The starting design is an 86-residue minibinder against a eukaryotic homolog of translationally-controlled tumor protein. Nothing here has been made or assayed, so all structures and effects on binding are predictions.

Target sequence: MLLYTDIITGDEMVSDAYPIQIVDDVIMEVDCQLVTKGATQVDIGANPSAEGGDDEGVEESGGEQVNNVVDSFRLQSTSFDKKSYLTYIKGYLKQIKAELAKSNPERIPAFEAGAQKFVKKVVGDFKNYDFYTGESMNPDGMIALLNFREDGVTPYFSLFKDGLKAVKL

Starting binder: SDDDVDARIDAFRAAVAEIDADSEYLRRFRPAARYRLRRLKRANYSNPEEKLQVLRRFLNRFKKLLEARGAEKFNFDPFDEVISLQ

In silico complex, binder last:
Amino acid sequence: MLLYTDIITGDEMVSDAYPIQIVDDVIMEVDCQLVTKGATQVDIGANPSAEGGDDEGVEESGGEQVNNVVDSFRLQSTSFDKKSYLTYIKGYLKQIKAELAKSNPERIPAFEAGAQKFVKKVVGDFKNYDFYTGESMNPDGMIALLNFREDGVTPYFSLFKDGLKAVKL
Amino acid sequence: SDDDVDARIDAFRAAVAEIDADSEYLRRFRPAARYRLRRLKRANYSNPEEKLQVLRRFLNRFKKLLEARGAEKFNFDPFDEVISLQ
Repeated sequence: MLLYTDIITGDEMVSDAYPIQIVDDVIMEVDCQLVTKGATQVDIGANPSAEGGDDEGVEESGGEQVNNVVDSFRLQSTSFDKKSYLTYIKGYLKQIKAELAKSNPERIPAFEAGAQKFVKKVVGDFKNYDFYTGESMNPDGMIALLNFREDGVTPYFSLFKDGLKAVKL
Repeated sequence: SDDDVDARIDAFRAAVAEIDADSEYLRRFRPAARYRLRRLKRANYSNPEEKLQVLRRFLNRFKKLLEARGAEKFNFDPFDEVISLQ
């Protein structure tokens, strides 16, 4: 199992226990699932009675729906407006580029091209993104961005691949 | 007003809970839609009209998703009323 940690903060961000794909050579997209936290779930097929209907076991209005990746890695919700995000991301990309200049300078042109494309995508759909820090809530660290897939039901995170360090467990 | 938009969001969250979840997609759709509407209600917007525009886009997208997944029997009239505002 690979654990991905933020190279700036050391925070645990995601792992390959979740479906991962790489987009535009710079973005790791991680599919999530909405789950019920702290509630005992009844198997829908095992409880057919009207009093124990599957809607109450799965949808229960009292049960809180949480993102499984957020819960597993203790990601912390934060907020941005468009201006504050653009200010943040310029500083963040500068930090990652500085690290690449030391470790793999040939990577920089691809990183810049993919990052520009990603930032343009985020700005164009800004209201649909949620923003998360790692557990430490360090303002200089990576911000994981949450949106929904085109199916309307699958949450996914976008993280900069070049800002993550893989740790084999 | 902001209270009027929030009341509409609450009404739609309740209406989504009543969708028949007789497919795997619809079983996932109800909690996802209710979560996203709650997020919209809690989000900060510069004014109620901006929030209403985001709600209209959400409802239009929800309607399209439900239509594509075979929920044609669902009553979309309340959705259409909000979608057609402004």

The binder sits on the target mainly through helix 2. Its Y25, R28, F29 and A32 gather around V153 in a target loop, while Y35 and R36 rest against the strand residue F148, and P31 meets target Q65. Salt bridges join binder R39 to target D130 and, from helix 3, binder E50 and R61 to target K127 and E150. Each round is made from and compared with the best design so far, called the reference.

## Round 1: R27H and R30N

With R27H and R30N in helix 2, the modelled interaction gets weaker. Neither arginine holds a lasting contact with the target, and the variant cannot be placed reliably, so contacts do not explain the loss. Removing positive charge near an acidic surface may contribute.

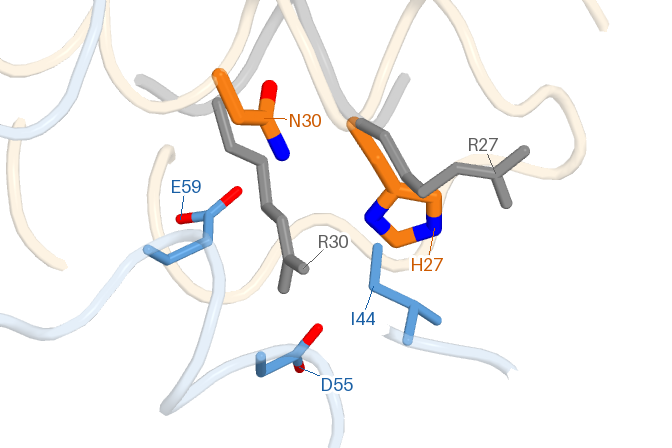
R27H and R30N overlaid on the earlier pose near target I44, D55 and E59, with old side chains gray, new ones orange and target residues blue. The close-ups each come from a single predicted structure, whose polar contacts are dashed; only those that persist from model to model count as bonds in the text.

## Round 2: R28I and P31L

R28I and P31L, also in helix 2, weaken the modelled interaction. In the reference, R28 lies against target V153 and hydrogen-bonds to T154, while P31 touches target Q65. The variant's position is uncertain. Isoleucine cannot supply that hydrogen bond, but either replacement could be responsible.

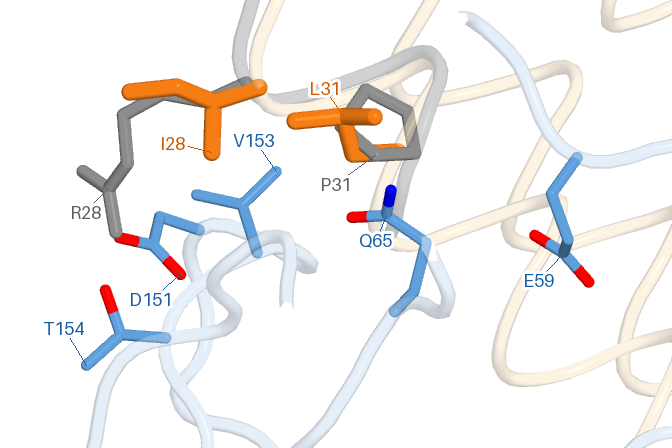
R28I and P31L with target E59, Q65, D151, V153 and T154.

## Round 3: R28Y and Y35F

Combining R28Y with Y35F gives a weaker modelled interaction. The pair trades the flexible arginine beside target V153 and T154 for a rigid ring, and strips the hydroxyl from the tyrosine lying against target L34 and F148. No dependable placement emerges to show which matters more.

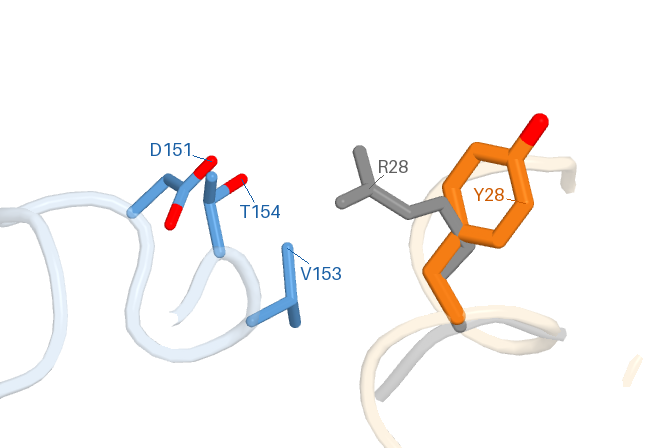
R28Y overlaid on the earlier pose beside target D151, V153 and T154.

## Round 4: R36K and F58R

With R36K in helix 2 and F58R in helix 3, the modelled interaction gets stronger, and this becomes the reference. K36 keeps the arginine's contact with target F148 and its hydrogen bond to the G152 backbone. R58, like the phenylalanine, only grazes target N128. The gain may come from a repositioning of the binder, in which Y35 hydrogen-bonds to target D130 and R39 to the backbone of target Y129.

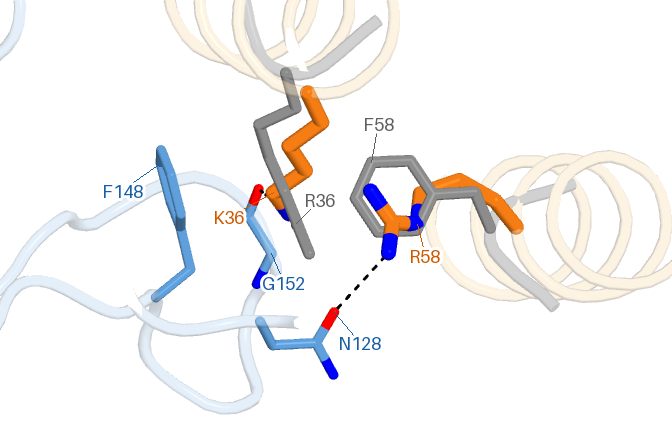
R36K and F58R with target N128, F148 and G152.

## Round 5: Y25R and R39N

The helix 2 replacements Y25R and R39N make the modelled interaction much weaker. In the reference, Y25 covers target V153 and hydrogen-bonds to the D151 backbone. R39 pairs with target D130 and bonds to the backbone of K127 and Y129. Disturbing both ends of the helix's footprint together may be why the variant has no clear placement.

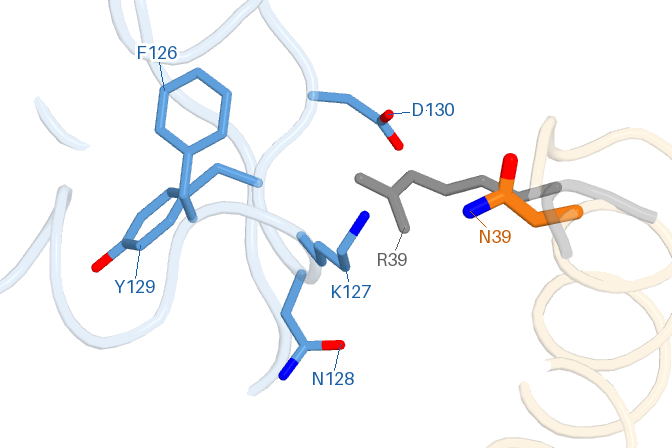
R39N overlaid on the earlier pose near target F126, K127, N128, Y129 and D130.

## Round 6: P31E and R39N

Pairing P31E with R39N strengthens the modelled interaction, and both enter the reference. E31 rests against target Q65, which the proline only brushed, and glutamate generally suits a helix better. N39 gives up the arginine's bonds but hydrogen-bonds to target Y132.

The binder resettles: Y35 trades target D130 for N67 and Y132, R38 meets target E64, and F29 and A32 ease away from target V153. Since R39N is tolerated here, Y25R looks the likelier cause of round 5's loss.

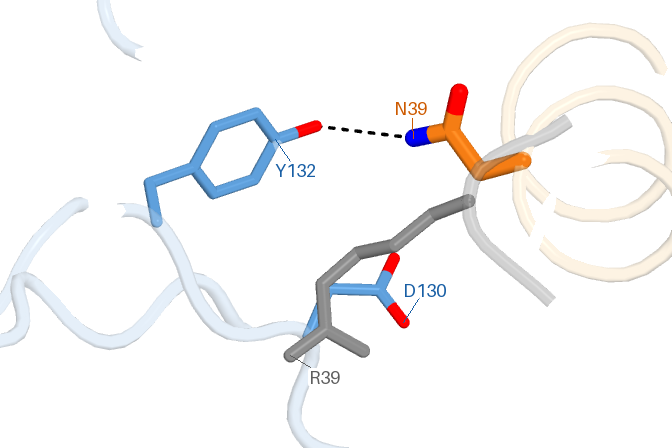
R39N with target D130 and Y132, the old binder overlaid on the new pose.

## Round 7: R28N and E31Q

After R28N and E31Q, the modelled interaction is essentially unchanged, and the reference stays. N28 still touches target V153 but lacks the hydrogen bond to T154. Q31 adds contact with target L34 and hydrogen bonds to its backbone and to Q65, while Y35 loses its bond to target Y132. Gains and losses may cancel.

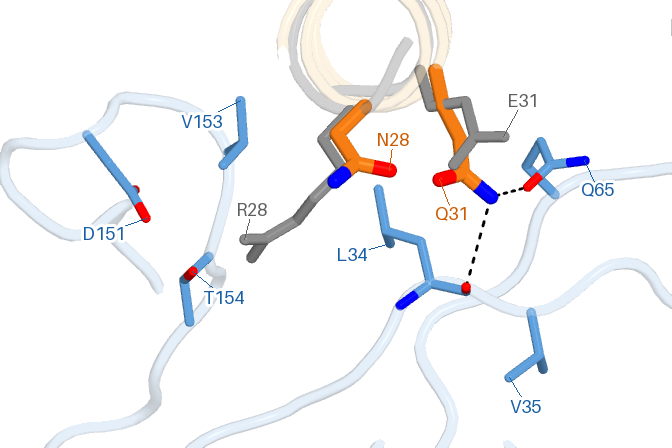
R28N and E31Q with target L34, V35, Q65, D151, V153 and T154.

## Round 8: K36Q and N39I

With K36Q and N39I, the modelled interaction gets much stronger, making this the reference. Q36 stays against target F148, and I39 lies against target D130 in place of the asparagine's hydrogen bond to Y132. Binder Y35 also lets go of Y132 but gains contact with F148, and A32 returns to target V153. A closer nonpolar fit seems to outweigh the lost hydrogen bonds, though the credit cannot be divided between the replacements.

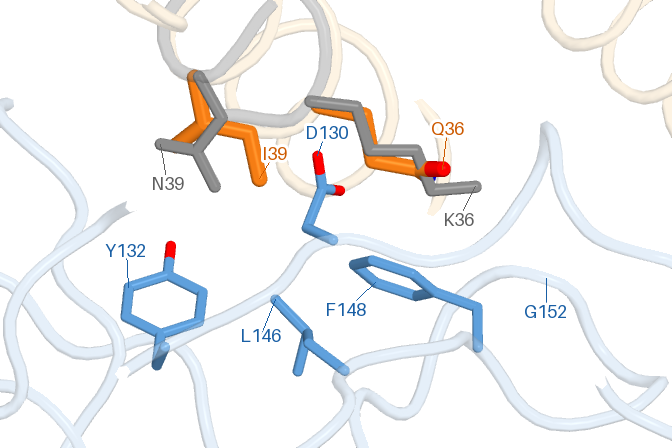
K36Q and N39I with target D130, Y132, L146, F148 and G152.

## Round 9: R42G and Q53D

R42G in helix 2 and Q53D in helix 3 leave the modelled interaction far weaker. The reference's R42 skims target G52, D54 and E56, and Q53 leans on target K127. The variant finds no settled position. Glycine may loosen the helix, and both replacements make the binder more negative near acidic parts of the target.

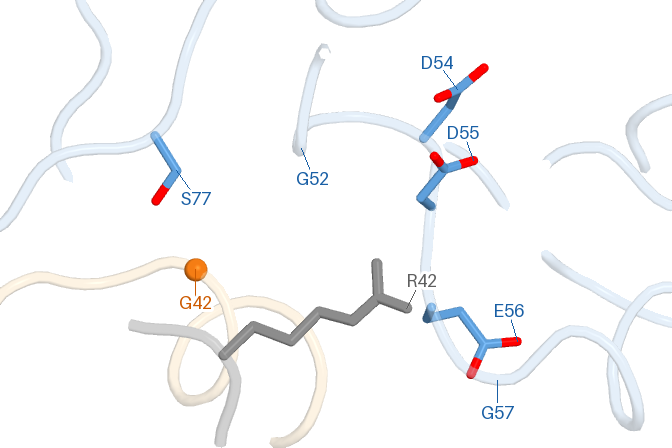
R42G overlaid on the earlier pose near target G52, D54, D55, E56, G57 and S77.

## Round 10: S46L and E67L

The modelled interaction weakens sharply with S46L, in the loop between helices 2 and 3, and E67L, in helix 3. Neither original residue consistently touches the target, and the variant's placement is unreliable, so the contacts offer no explanation.

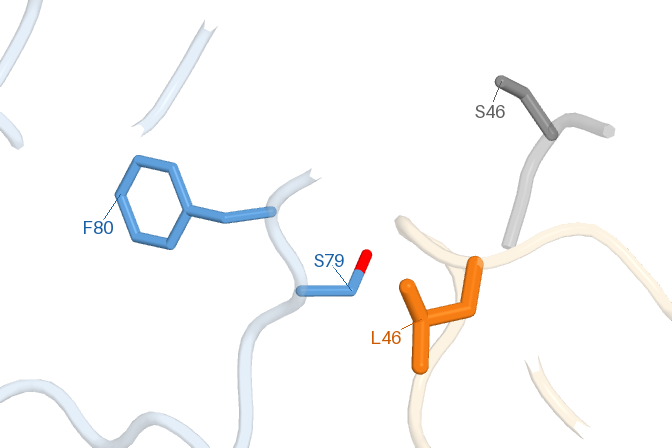
S46L overlaid on the earlier pose near target S79 and F80.

## Round 11: P48A and Q53D

P48A and Q53D, both in helix 3, yield a weaker modelled interaction. Position 48 stays clear of the target, and D53 loses the glutamine's contact with target K127, despite carrying the opposite charge to that lysine.

The binder moves, bringing Y45 onto target S79 and hydrogen-bonding Y35 and Q36 to target N67 and the G152 backbone. However, Y25 leaves target D151 and V153, and R28 also leaves V153. That loosened hold on the loop probably outweighs the gains.

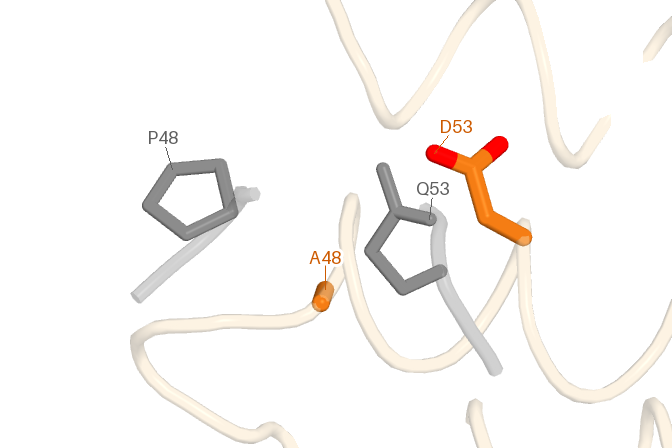
P48A and Q53D, the old binder overlaid on the new pose, with no target residue near enough to draw.

## Round 12: D20P and S46L

With the loop replacements D20P and S46L, the modelled interaction gets much weaker. Neither position has a persistent target contact in the reference, and the variant cannot be positioned with confidence. S46L is shared with round 10, hinting that this loop needs its small polar residue, but it is never tried alone.

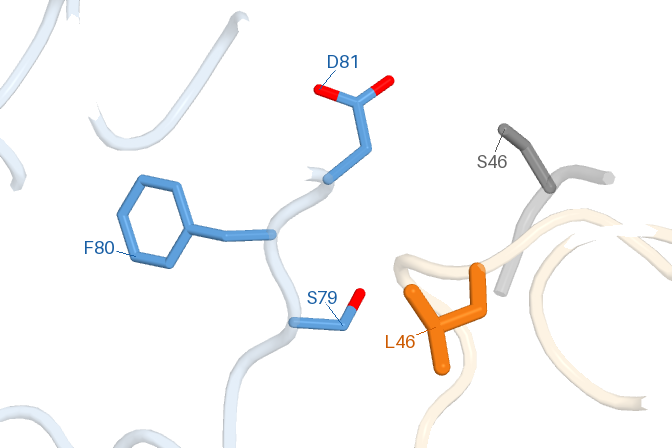
S46L overlaid on the earlier pose near target S79, F80 and D81.

## Round 13: R42F and R57E

Introducing R42F in helix 2 and R57E in helix 3 greatly weakens the modelled interaction. F42 loses the arginine's light touch on the target's acidic loop. E57 still lies against target K127, but the salt bridge to D125 is gone, and like charges may now repel there. The binder shifts, and its L65 leaves target G152.

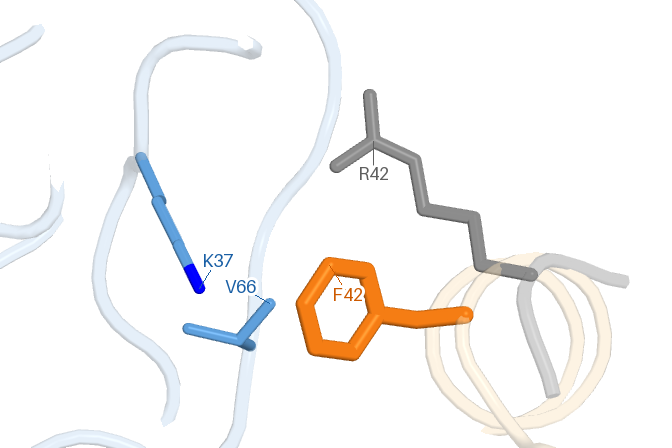
R42F with target K37 and V66, the old binder overlaid on the new pose.

## Round 14: R38V and R58D

A far weaker modelled interaction follows R38V in helix 2 and R58D in helix 3. In the reference, R38 lies along target E64 and hydrogen-bonds to the Q65 backbone. R58 now holds the bonds that R39 once made: a salt bridge to target D130 and hydrogen bonds to the K127 and Y129 backbone. The variant has no reliable position, plausibly because valine cannot hydrogen-bond through its side chain and aspartate would repel D130.

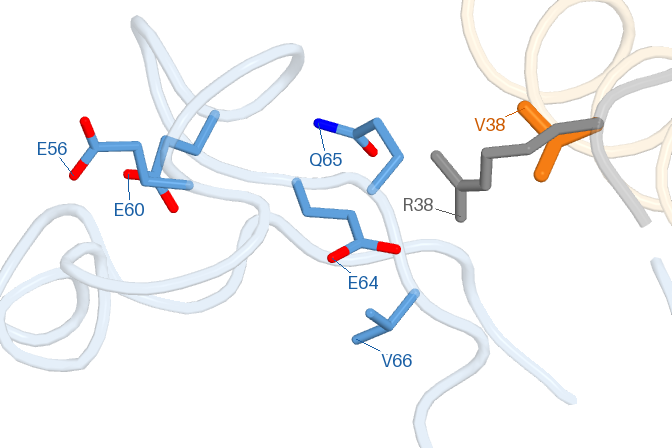
R38V with target E56, E60, E64, Q65 and V66.

## Round 15: R58T and R69I

With R58T and R69I in helix 3, the modelled interaction is much weaker. R69 only brushes target D151, whereas R58 engages target K127, Y129 and D130. Although the variant's placement is uncertain, losing the long, positive side chain at 58 is the likelier cause and would also fit round 14.

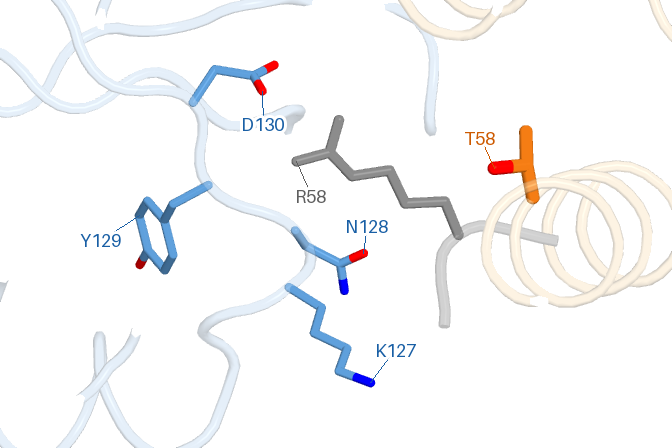
R58T with target K127, N128, Y129 and D130.

## Round 16: L65A and R69S

Shortening helix 3 side chains with L65A and R69S weakens the modelled interaction. Binder L65 sits against target G152, whereas alanine only skims E150, D151 and G152. S69 loses the faint contact with target D151. Binder F29 gains contact with target V153, apparently too little to compensate.

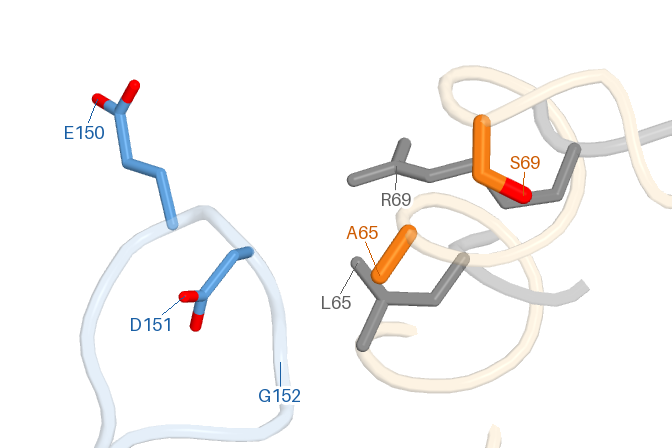
L65A and R69S with target E150, D151 and G152.

## Round 17: A32H and Q36E

The modelled interaction becomes far weaker with A32H and Q36E in helix 2. In the reference, A32 fits against target F148 and V153, with Q36 also on F148. The variant lacks a well-defined position. Histidine may crowd the alanine's space, and glutamate brings negative charge to an aromatic patch near acidic residues.

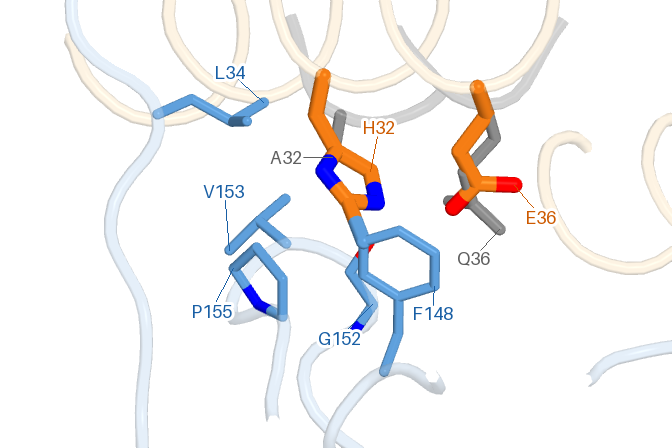
A32H and Q36E with target L34, F148, G152, V153 and P155.

## Round 18: F29I and R42P

F29I and R42P in helix 2 produce a much weaker modelled interaction. I29 settles against target G152 and V153, where phenylalanine only grazed V153, but binder L65 loses G152. P42 makes no lasting contact, and binder E50 comes close to the like-charged target D81. Proline may distort the helix, though every variant lacking R42 fares badly, so its charge may matter too.

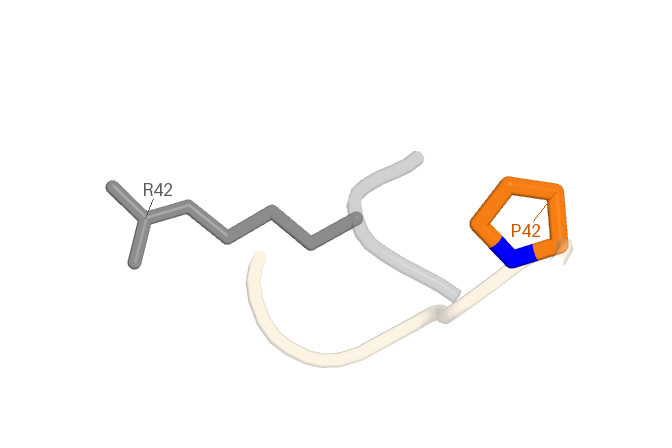
R42P, the old binder overlaid on the new pose, with no target residue near enough to draw.

## The final design and what the target favors

The best design is the one from round 8, carrying P31E, R36Q, R39I and F58R relative to the start. Its modelled interaction is much stronger than the starting design's, and its interface is predicted with confidence.

Final binder: SDDDVDARIDAFRAAVAEIDADSEYLRRFREAARYQLRILKRANYSNPEEKLQVLRRRLNRFKKLLEARGAEKFNFDPFDEVISLQ

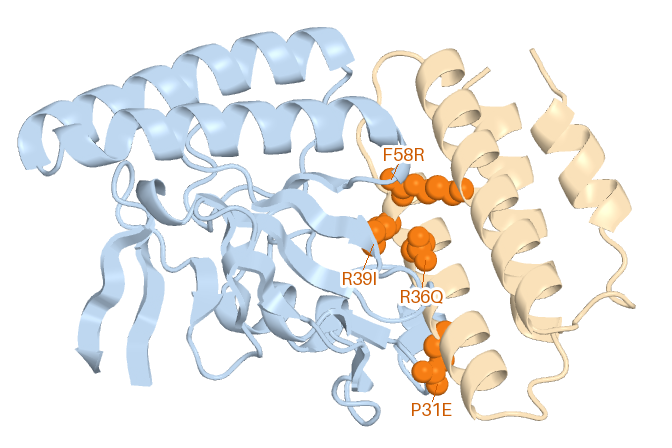
The whole final complex, with the target pale blue, the binder pale orange and side chains that differ from the start as orange spheres.

Replacements were always made in pairs, so preferences at single positions are inferences. On helix 2, the predictions favor a close fit over target F148 and V153, using tyrosines at binder positions 25 and 35, a small residue at 32 and glutamine at 36, with nonpolar isoleucine nearby at 39. Glutamate or glutamine at 31 suits target Q65, and arginine at 38 reaches target E64 and Q65. Position 28 works with arginine and can take asparagine when paired with Q31.

On helix 3, they favor arginines at 57 and 58 for target D125 and D130, and at 61 for hydrogen bonds to target N147 and the F148 backbone. Glutamine at 53 and valine at 54 lie against target K127, and leucine at 65 covers target G152.

The predictions argue against acidic residues at binder positions 36, 53, 57 and 58, bulk at 32, and leucine at 46. They also discourage removing arginines that face the target's acidic patches, even those that make as little contact as R42.